What makes a better nanobody against a YokE-like PH domain

The target is a YokE-like PH domain-containing protein from Bacillaceae: MEPLAKQRCIQIKQEIGLIEKKTVETSFDLLIDKDSIIAKDERFPIKSILDISYRLKEEKAIGYLYLHTTKGVRTFHIRSEPHLFIDVFKKLRRETTEFE

The starting nanobody, numbered sequentially along its chain: QVQLVEYGGGSVQAGGYLRLSCVASGSVSSIVLMGWYRQAPGKERELVASIFDEGRTIYADSVKGRFTISRDNAKNTVYLQMNSLKPEDTAVYYCAALTDYRPSPLYWGQGTQVTVSS

Predicted complex (target, then binder):
Amino acid sequence: MEPLAKQRCIQIKQEIGLIEKKTVETSFDLLIDKDSIIAKDERFPIKSILDISYRLKEEKAIGYLYLHTTKGVRTFHIRSEPHLFIDVFKKLRRETTEFE
Amino acid sequence: QVQLVEYGGGSVQAGGYLRLSCVASGSVSSIVLMGWYRQAPGKERELVASIFDEGRTIYADSVKGRFTISRDNAKNTVYLQMNSLKPEDTAVYYCAALTDYRPSPLYWGQGTQVTVSS
Repeated sequence: MEPLAKQRCIQIKQEIGLIEKKTVETSFDLLIDKDSIIAKDERFPIKSILDISYRLKEEKAIGYLYLHTTKGVRTFHIRSEPHLFIDVFKKLRRETTEFE
Repeated sequence: QVQLVEYGGGSVQAGGYLRLSCVASGSVSSIVLMGWYRQAPGKERELVASIFDEGRTIYADSVKGRFTISRDNAKNTVYLQMNSLKPEDTAVYYCAALTDYRPSPLYWGQGTQVTVSS
């Protein structure tokens, strides 16, 4: 099923070599469809997410996207404003609430 | 870097009220969100309420209209006013905090027991 929107996220790992530590940055997309937000192998049902918020620091800094779930806050690293992703979430959440 | 201590737990009859408080210490200027979670025996921990540093709040559907979260920035304290308590509210209540330098995992308090008898 094609996602309704996606948000590029950054993943930072430290790799330990023989003589040094180094930081490796990779990326993945946070996906949203009508039922869920999907982060790689982890799935969050839309109804379990009460809100999405974010904090971007000044230019070029890594910011944070927060999923406020019934079980806790899940945090993802971002470099871009998640406006489209959040707008899609709000629309899906409103539609769910309207049919209750 | 952040320590959280809960106060105000106890036993009360259904229909009663309690007020919890959570005092934060350490790197408190970095806190962007504080909140309350609860865990009943045999159940997973669940969000009750959260409050952002700018004052916006989030409530679980099960407590809306009965519980109110508030914040006293001068005392670095967050409160949970629990009204119209039900036996289903019986749980250990944990304070939690999110900082701008350690956004995951949350900082947690030790928990305080709330018991609501019918």

All structures and effects here are computed by comparing predicted interfaces, not measured.

Can I order the nanobody with Leu98Ser + Leu106Pro without worrying about losing binding? In its CDR3 loop, Leu98 rests on target Tyr66 and Leu106 grazes target Val73. No, predicted binding drops, so the starting design remains our baseline. The variant has no reliable placement, perhaps because serine gives up nonpolar contact or proline distorts the loop.

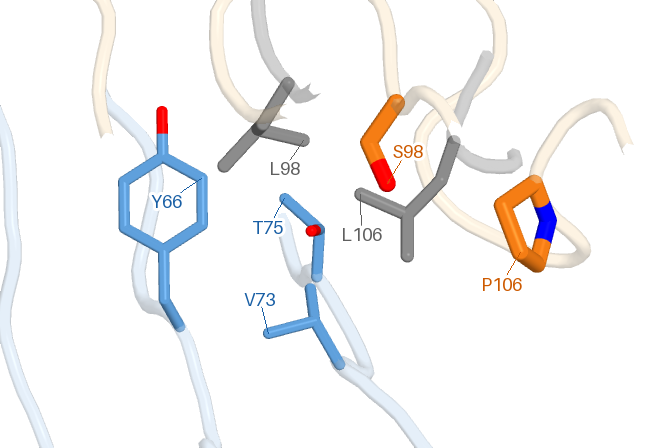
Leu98Ser + Leu106Pro near target Tyr66, Val73 and Thr75, with old side chains gray, new ones orange and target residues blue. Only one of the repeated predictions is pictured each time, with dashes for its possible hydrogen bonds; the text counts only contacts that most of the models share.

Is Leu33Lys + Tyr59Phe + Pro103Phe an improvement or a regression? Leu33 in CDR1 touches target His68, and Tyr59 in CDR2 skims target Leu50. Pro103 meets target Tyr64 and Thr75, hydrogen bonding to the latter through its backbone. A large predicted regression, with no convincing docked structure. Burying lysine's charge or replacing compact proline with a bulky ring could be responsible.

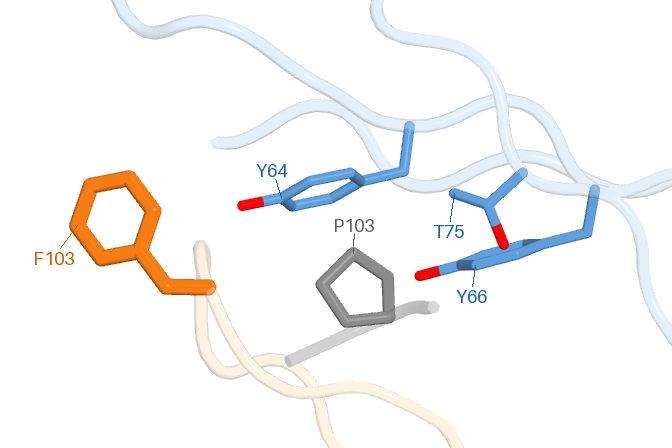
Pro103Phe laid onto the baseline's pose, with target Tyr64, Tyr66 and Thr75.

What does Ile58Ala + Tyr59Leu + Leu98Phe do to the strength of the complex? Ile58 in CDR2 covers target Leu50, Asp51 and His68, while Tyr59 and Leu98 flank the target's Leu50 and Tyr66 respectively. It weakens the modelled complex sharply, leaving the pose uncertain. Alanine may leave a gap, or phenylalanine may crowd the tyrosine.

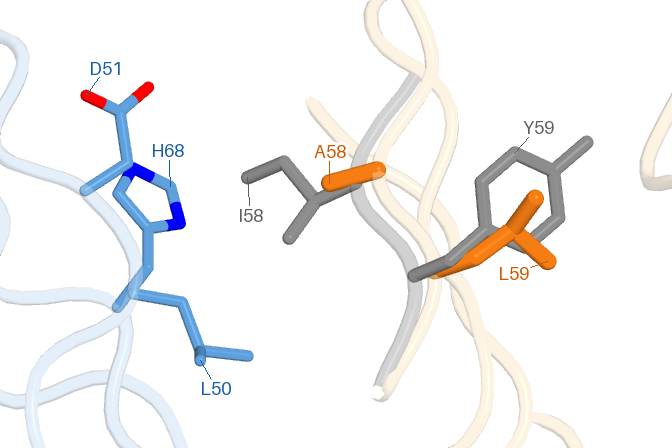
Ile58Ala + Tyr59Leu laid onto the baseline's pose, with target Leu50, Asp51 and His68.

Does Phe52Asp + Asp100Glu cost us any binding? Phe52 in CDR2 leans on target His68, and Asp100 just reaches target Arg55, Lys57 and Tyr64. No, it gains predicted binding and becomes the baseline. Asp52 makes no lasting contact, but Glu100 forms a salt bridge with target Lys57 and replaces Pro103 against target Tyr64. Glutamate's extra reach plausibly helps, though the swaps are not separated.

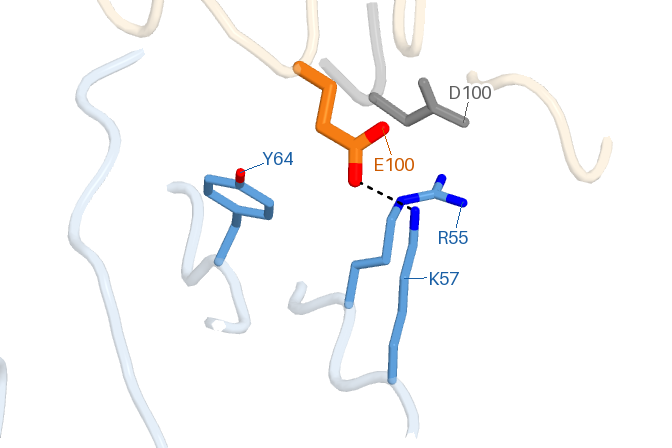
Asp100Glu with target Arg55, Lys57 and Tyr64.

Is Leu33Ile + Tyr101Thr + Arg102Leu safe to order? Leu33 sits on target His68, while the two CDR3 residues have no consistent partner. Yes, binding is expected to improve, and all three carry forward. Ile33 shifts to target Tyr66, Thr101 brushes target Tyr64 and His77, and Leu102 settles on that histidine. Glu100 adds bonds to target Arg55 and Tyr66. Smaller side chains may let the loop seat more closely.

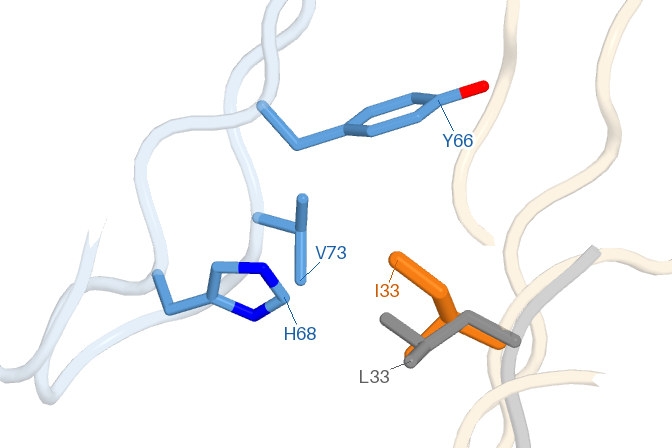
Leu33Ile with target Tyr66, His68 and Val73.

Is Ile58Val alone a step forward or back? The isoleucine spans target Leu50, Asp51 and His68. A step back in predicted binding. Valine, one carbon smaller, loses target Asp51, and framework Leu47 comes off target Leu50. In this background, the patch seems to need the extra bulk.

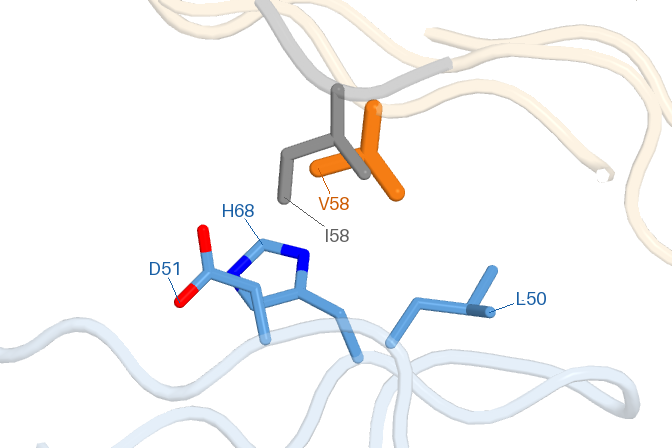
Ile58Val with target Leu50, Asp51 and His68.

What does Asp52Leu do to the complex? The aspartate has no regular contact with the target. Nothing notable for predicted strength, so the baseline stays. Leucine lightly touches target Ser53 and His68, and the binder's Arg56 gains a hydrogen bond to the backbone of target Ile52. Losses elsewhere, including Glu100's bond to target Tyr66, may cancel the gains.

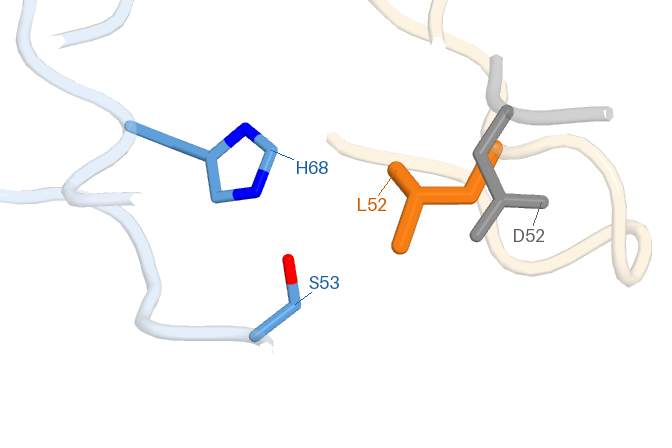
Asp52Leu with target Ser53 and His68.

Do we lose anything with Asp52Leu + Ile58Val + Pro105Glu? Of the old residues, only Ile58 holds the target, at Leu50, Asp51 and His68. No, computed binding rises, making this the baseline. Leu52 now presses on target His68, Val58 keeps all three partners, Ile33 reaches target Val73, and Arg56 bonds to target Ile52's backbone. Neither CDR2 swap helps alone, so they may fit each other. Glu105 could also contribute, though it has no stable contact to show how.

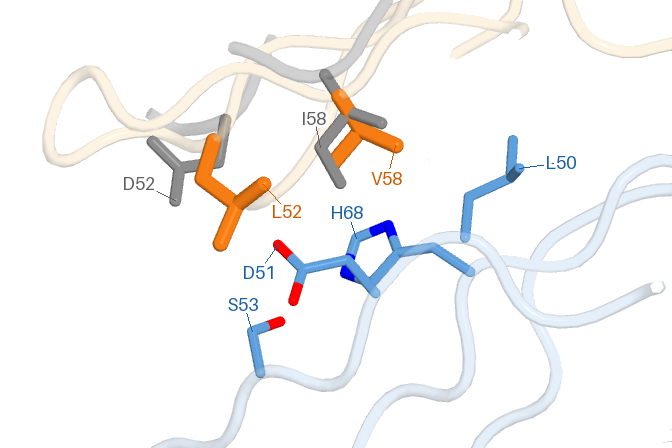
Ile58Val + Asp52Leu with target Leu50, Asp51, Ser53 and His68.

Can I order Glu100Ile + Leu102Arg + Ser104Thr without risking binding? Glu100 pairs with target Arg55 and lies against target Tyr64, Leu102 covers target Ile62 and His77, and Ser104 meets target Thr75. No, binding is expected to fall. Ile100 keeps the tyrosine but cannot form a salt bridge, Arg102 finds no partner, and Thr104 hardly reaches its neighbor. The binder's Asp61 also nears the target's own Glu100, a possible repulsion adding to these losses.

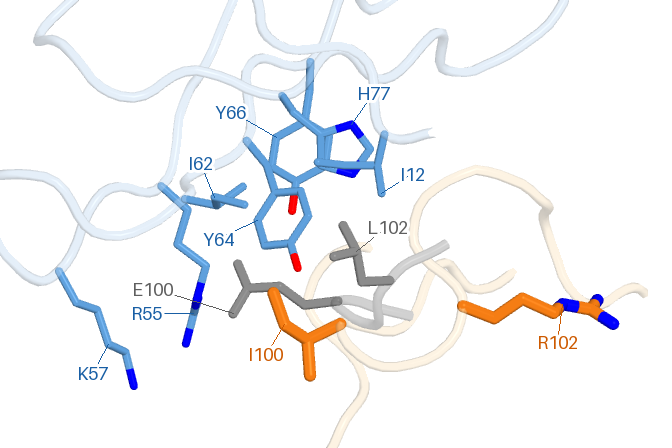
Glu100Ile + Leu102Arg with target residues including Arg55, Lys57, Ile62, Tyr64 and His77.

Is Ser104Pro an improvement or a regression? The serine rests against target Thr75. A predicted improvement, and the new baseline. Proline keeps that contact, while Thr101 loses a backbone hydrogen bond to target Tyr64. The contacts do not explain the gain, but proline may stiffen CDR3 in a useful shape.

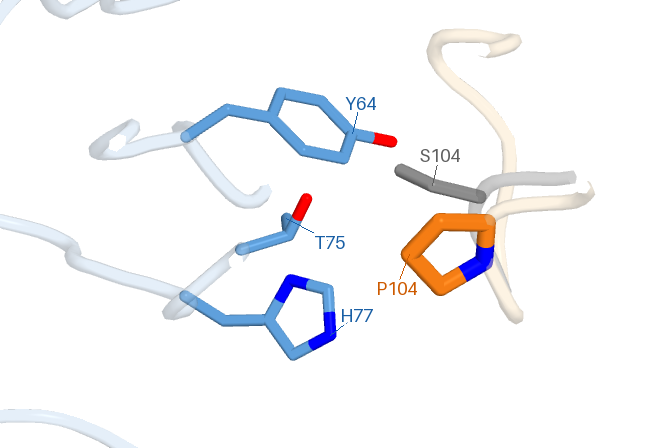
Ser104Pro with target Tyr64, Thr75 and His77.

How does Ile33Val + Glu54Ile + Thr101Met affect the complex? Ile33 bridges target Tyr66 and Val73, Glu54 has no fixed partner, and Thr101 grazes target Tyr64. It greatly weakens predicted binding, and no dependable pose emerges. Valine may be too short to reach both partners, although either other swap could be to blame.

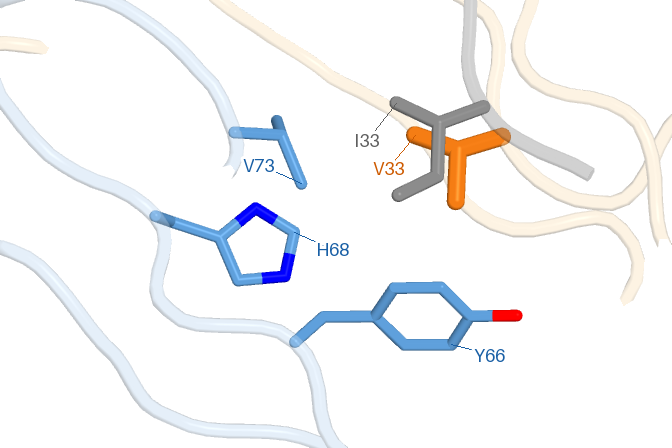
Ile33Val with target Tyr66, His68 and Val73.

Does Leu52Phe + Tyr59Ile cost us anything? Leu52 lies on target His68, and Tyr59 skims target Leu50. Yes, much predicted binding is lost. Phe52 adds target Ser53 and Ile59 remains marginal, but Ile33 leaves target Val73 and Arg56 loses its bond to the target's backbone. The ring may be pushing neighboring contacts apart.

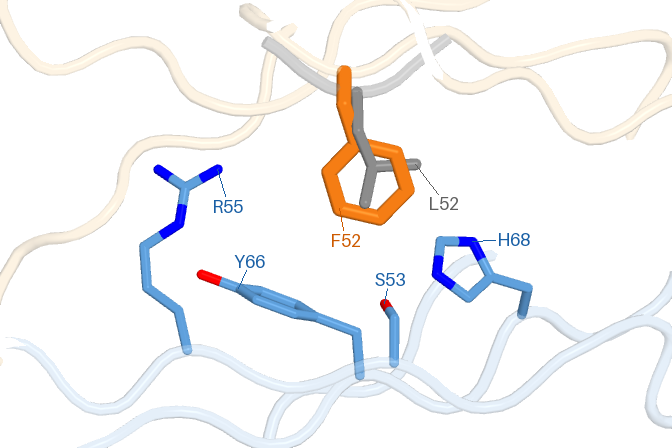
Leu52Phe with target Ser53, Arg55, Tyr66 and His68.

Can I safely order Leu98Pro? This leucine now contacts both Tyr66 and Val73 on the target. No, modelled binding drops steeply. Proline loses both and only brushes target Thr75. The interface rearranges, with Val32 leaving target Tyr66 and Leu52 leaving target His68. Leucine probably anchors this nonpolar cluster, though proline's backbone constraint may also hurt.

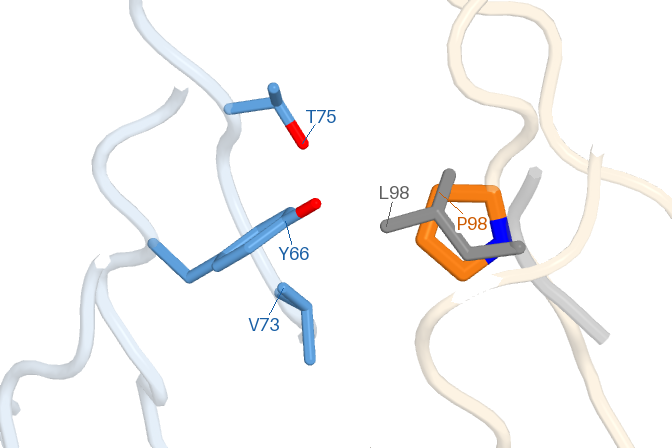
Leu98Pro with target Tyr66, Val73 and Thr75.

Is Ser50Thr + Leu52Phe + Thr101Tyr better or worse than the baseline? Ser50 grazes target His68, Leu52 rests on it, and Thr101 skims target Tyr64. Far worse, by prediction. Thr50 hydrogen bonds to the histidine, Phe52 spreads over target Ser53, Tyr66 and His68, and Tyr101 stays peripheral. Yet Ile33 and Leu98 both lose target Val73. Again, Phe52 may be gaining contacts at its neighbors' expense.

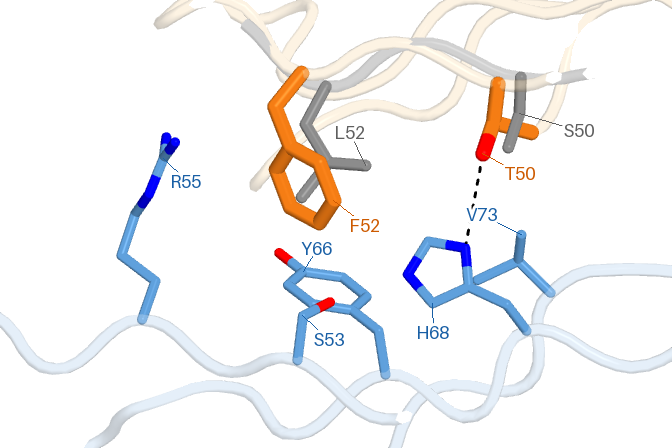
Leu52Phe + Ser50Thr with target Ser53, Arg55, Tyr66, His68 and Val73.

What does Ser30Asp do to binding strength? This CDR1 serine has no persistent target contact. Nothing notable is predicted, and the baseline stands. Aspartate finds no partner either, so its charge is probably too distant to matter.

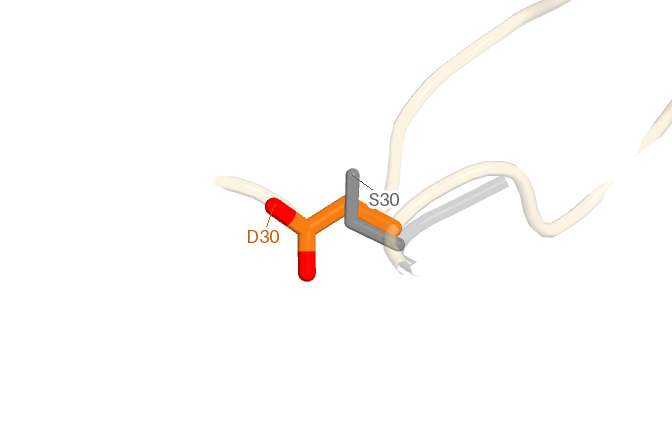
Ser30Asp, with no target residue close enough to draw.

Does Ile33Leu + Arg56Phe + Leu98Val carry a cost? Ile33 and Leu98 share target Tyr66 and Val73, while Arg56 pairs with target Asp51 and bonds to target Ile52's backbone. Yes, a heavy loss of predicted binding, with no trustworthy pose. Phenylalanine cannot replace arginine's polar bonds, and the other swaps may disturb the cluster's fit.

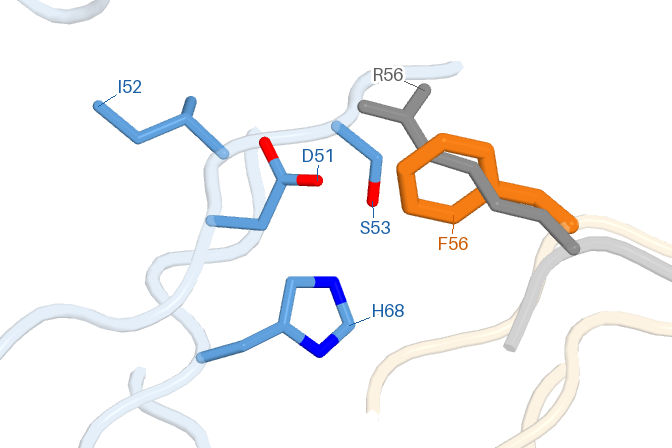
Arg56Phe with target Asp51, Ile52, Ser53 and His68.

The best design carries Leu33Ile + Phe52Leu + Ile58Val + Asp100Glu + Tyr101Thr + Arg102Leu + Ser104Pro + Pro105Glu. It has a confidently modelled interface and is predicted to bind far better than the start: QVQLVEYGGGSVQAGGYLRLSCVASGSVSSIVIMGWYRQAPGKERELVASILDEGRTVYADSVKGRFTISRDNAKNTVYLQMNSLKPEDTAVYYCAALTETLPPELYWGQGTQVTVSS

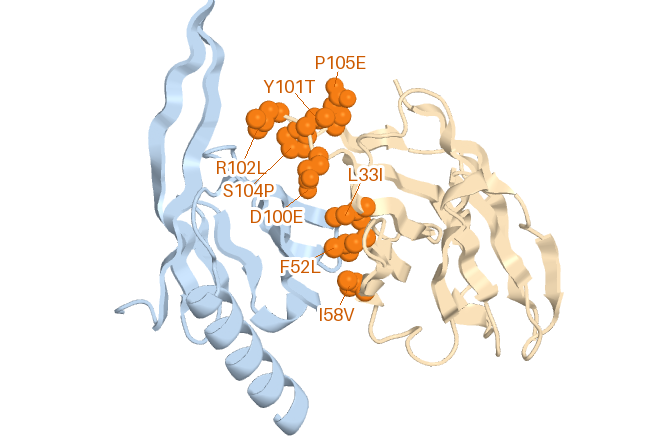
The final complex, with the target pale blue, the binder pale orange and changed side chains as orange spheres.

The predictions favor closely fitted aliphatic side chains over this target's strands. Binder Val32, Ile33 and Leu98 surround target Tyr66, with the latter two also reaching Val73. Binder Leu52 and Val58 share target His68, Leu102 covers target Ile62 and His77, and Pro104 rests on target Thr75.

Around that core, they favor complementary charges: binder Glu100 for target Arg55 and Lys57, Asp53 for target Arg55, and Arg56 for target Asp51. Framework Glu44 and Asp61 pair with target Lys71 and Arg93, though neither is varied here.

They argue against proline at binder position 98, and against shrinking 58 without the accompanying swaps. On the weaker evidence of combined swaps, avoid other replacements for Ile33 and Leu98, returning to phenylalanine at 52, and removing the charges at 56 and 100.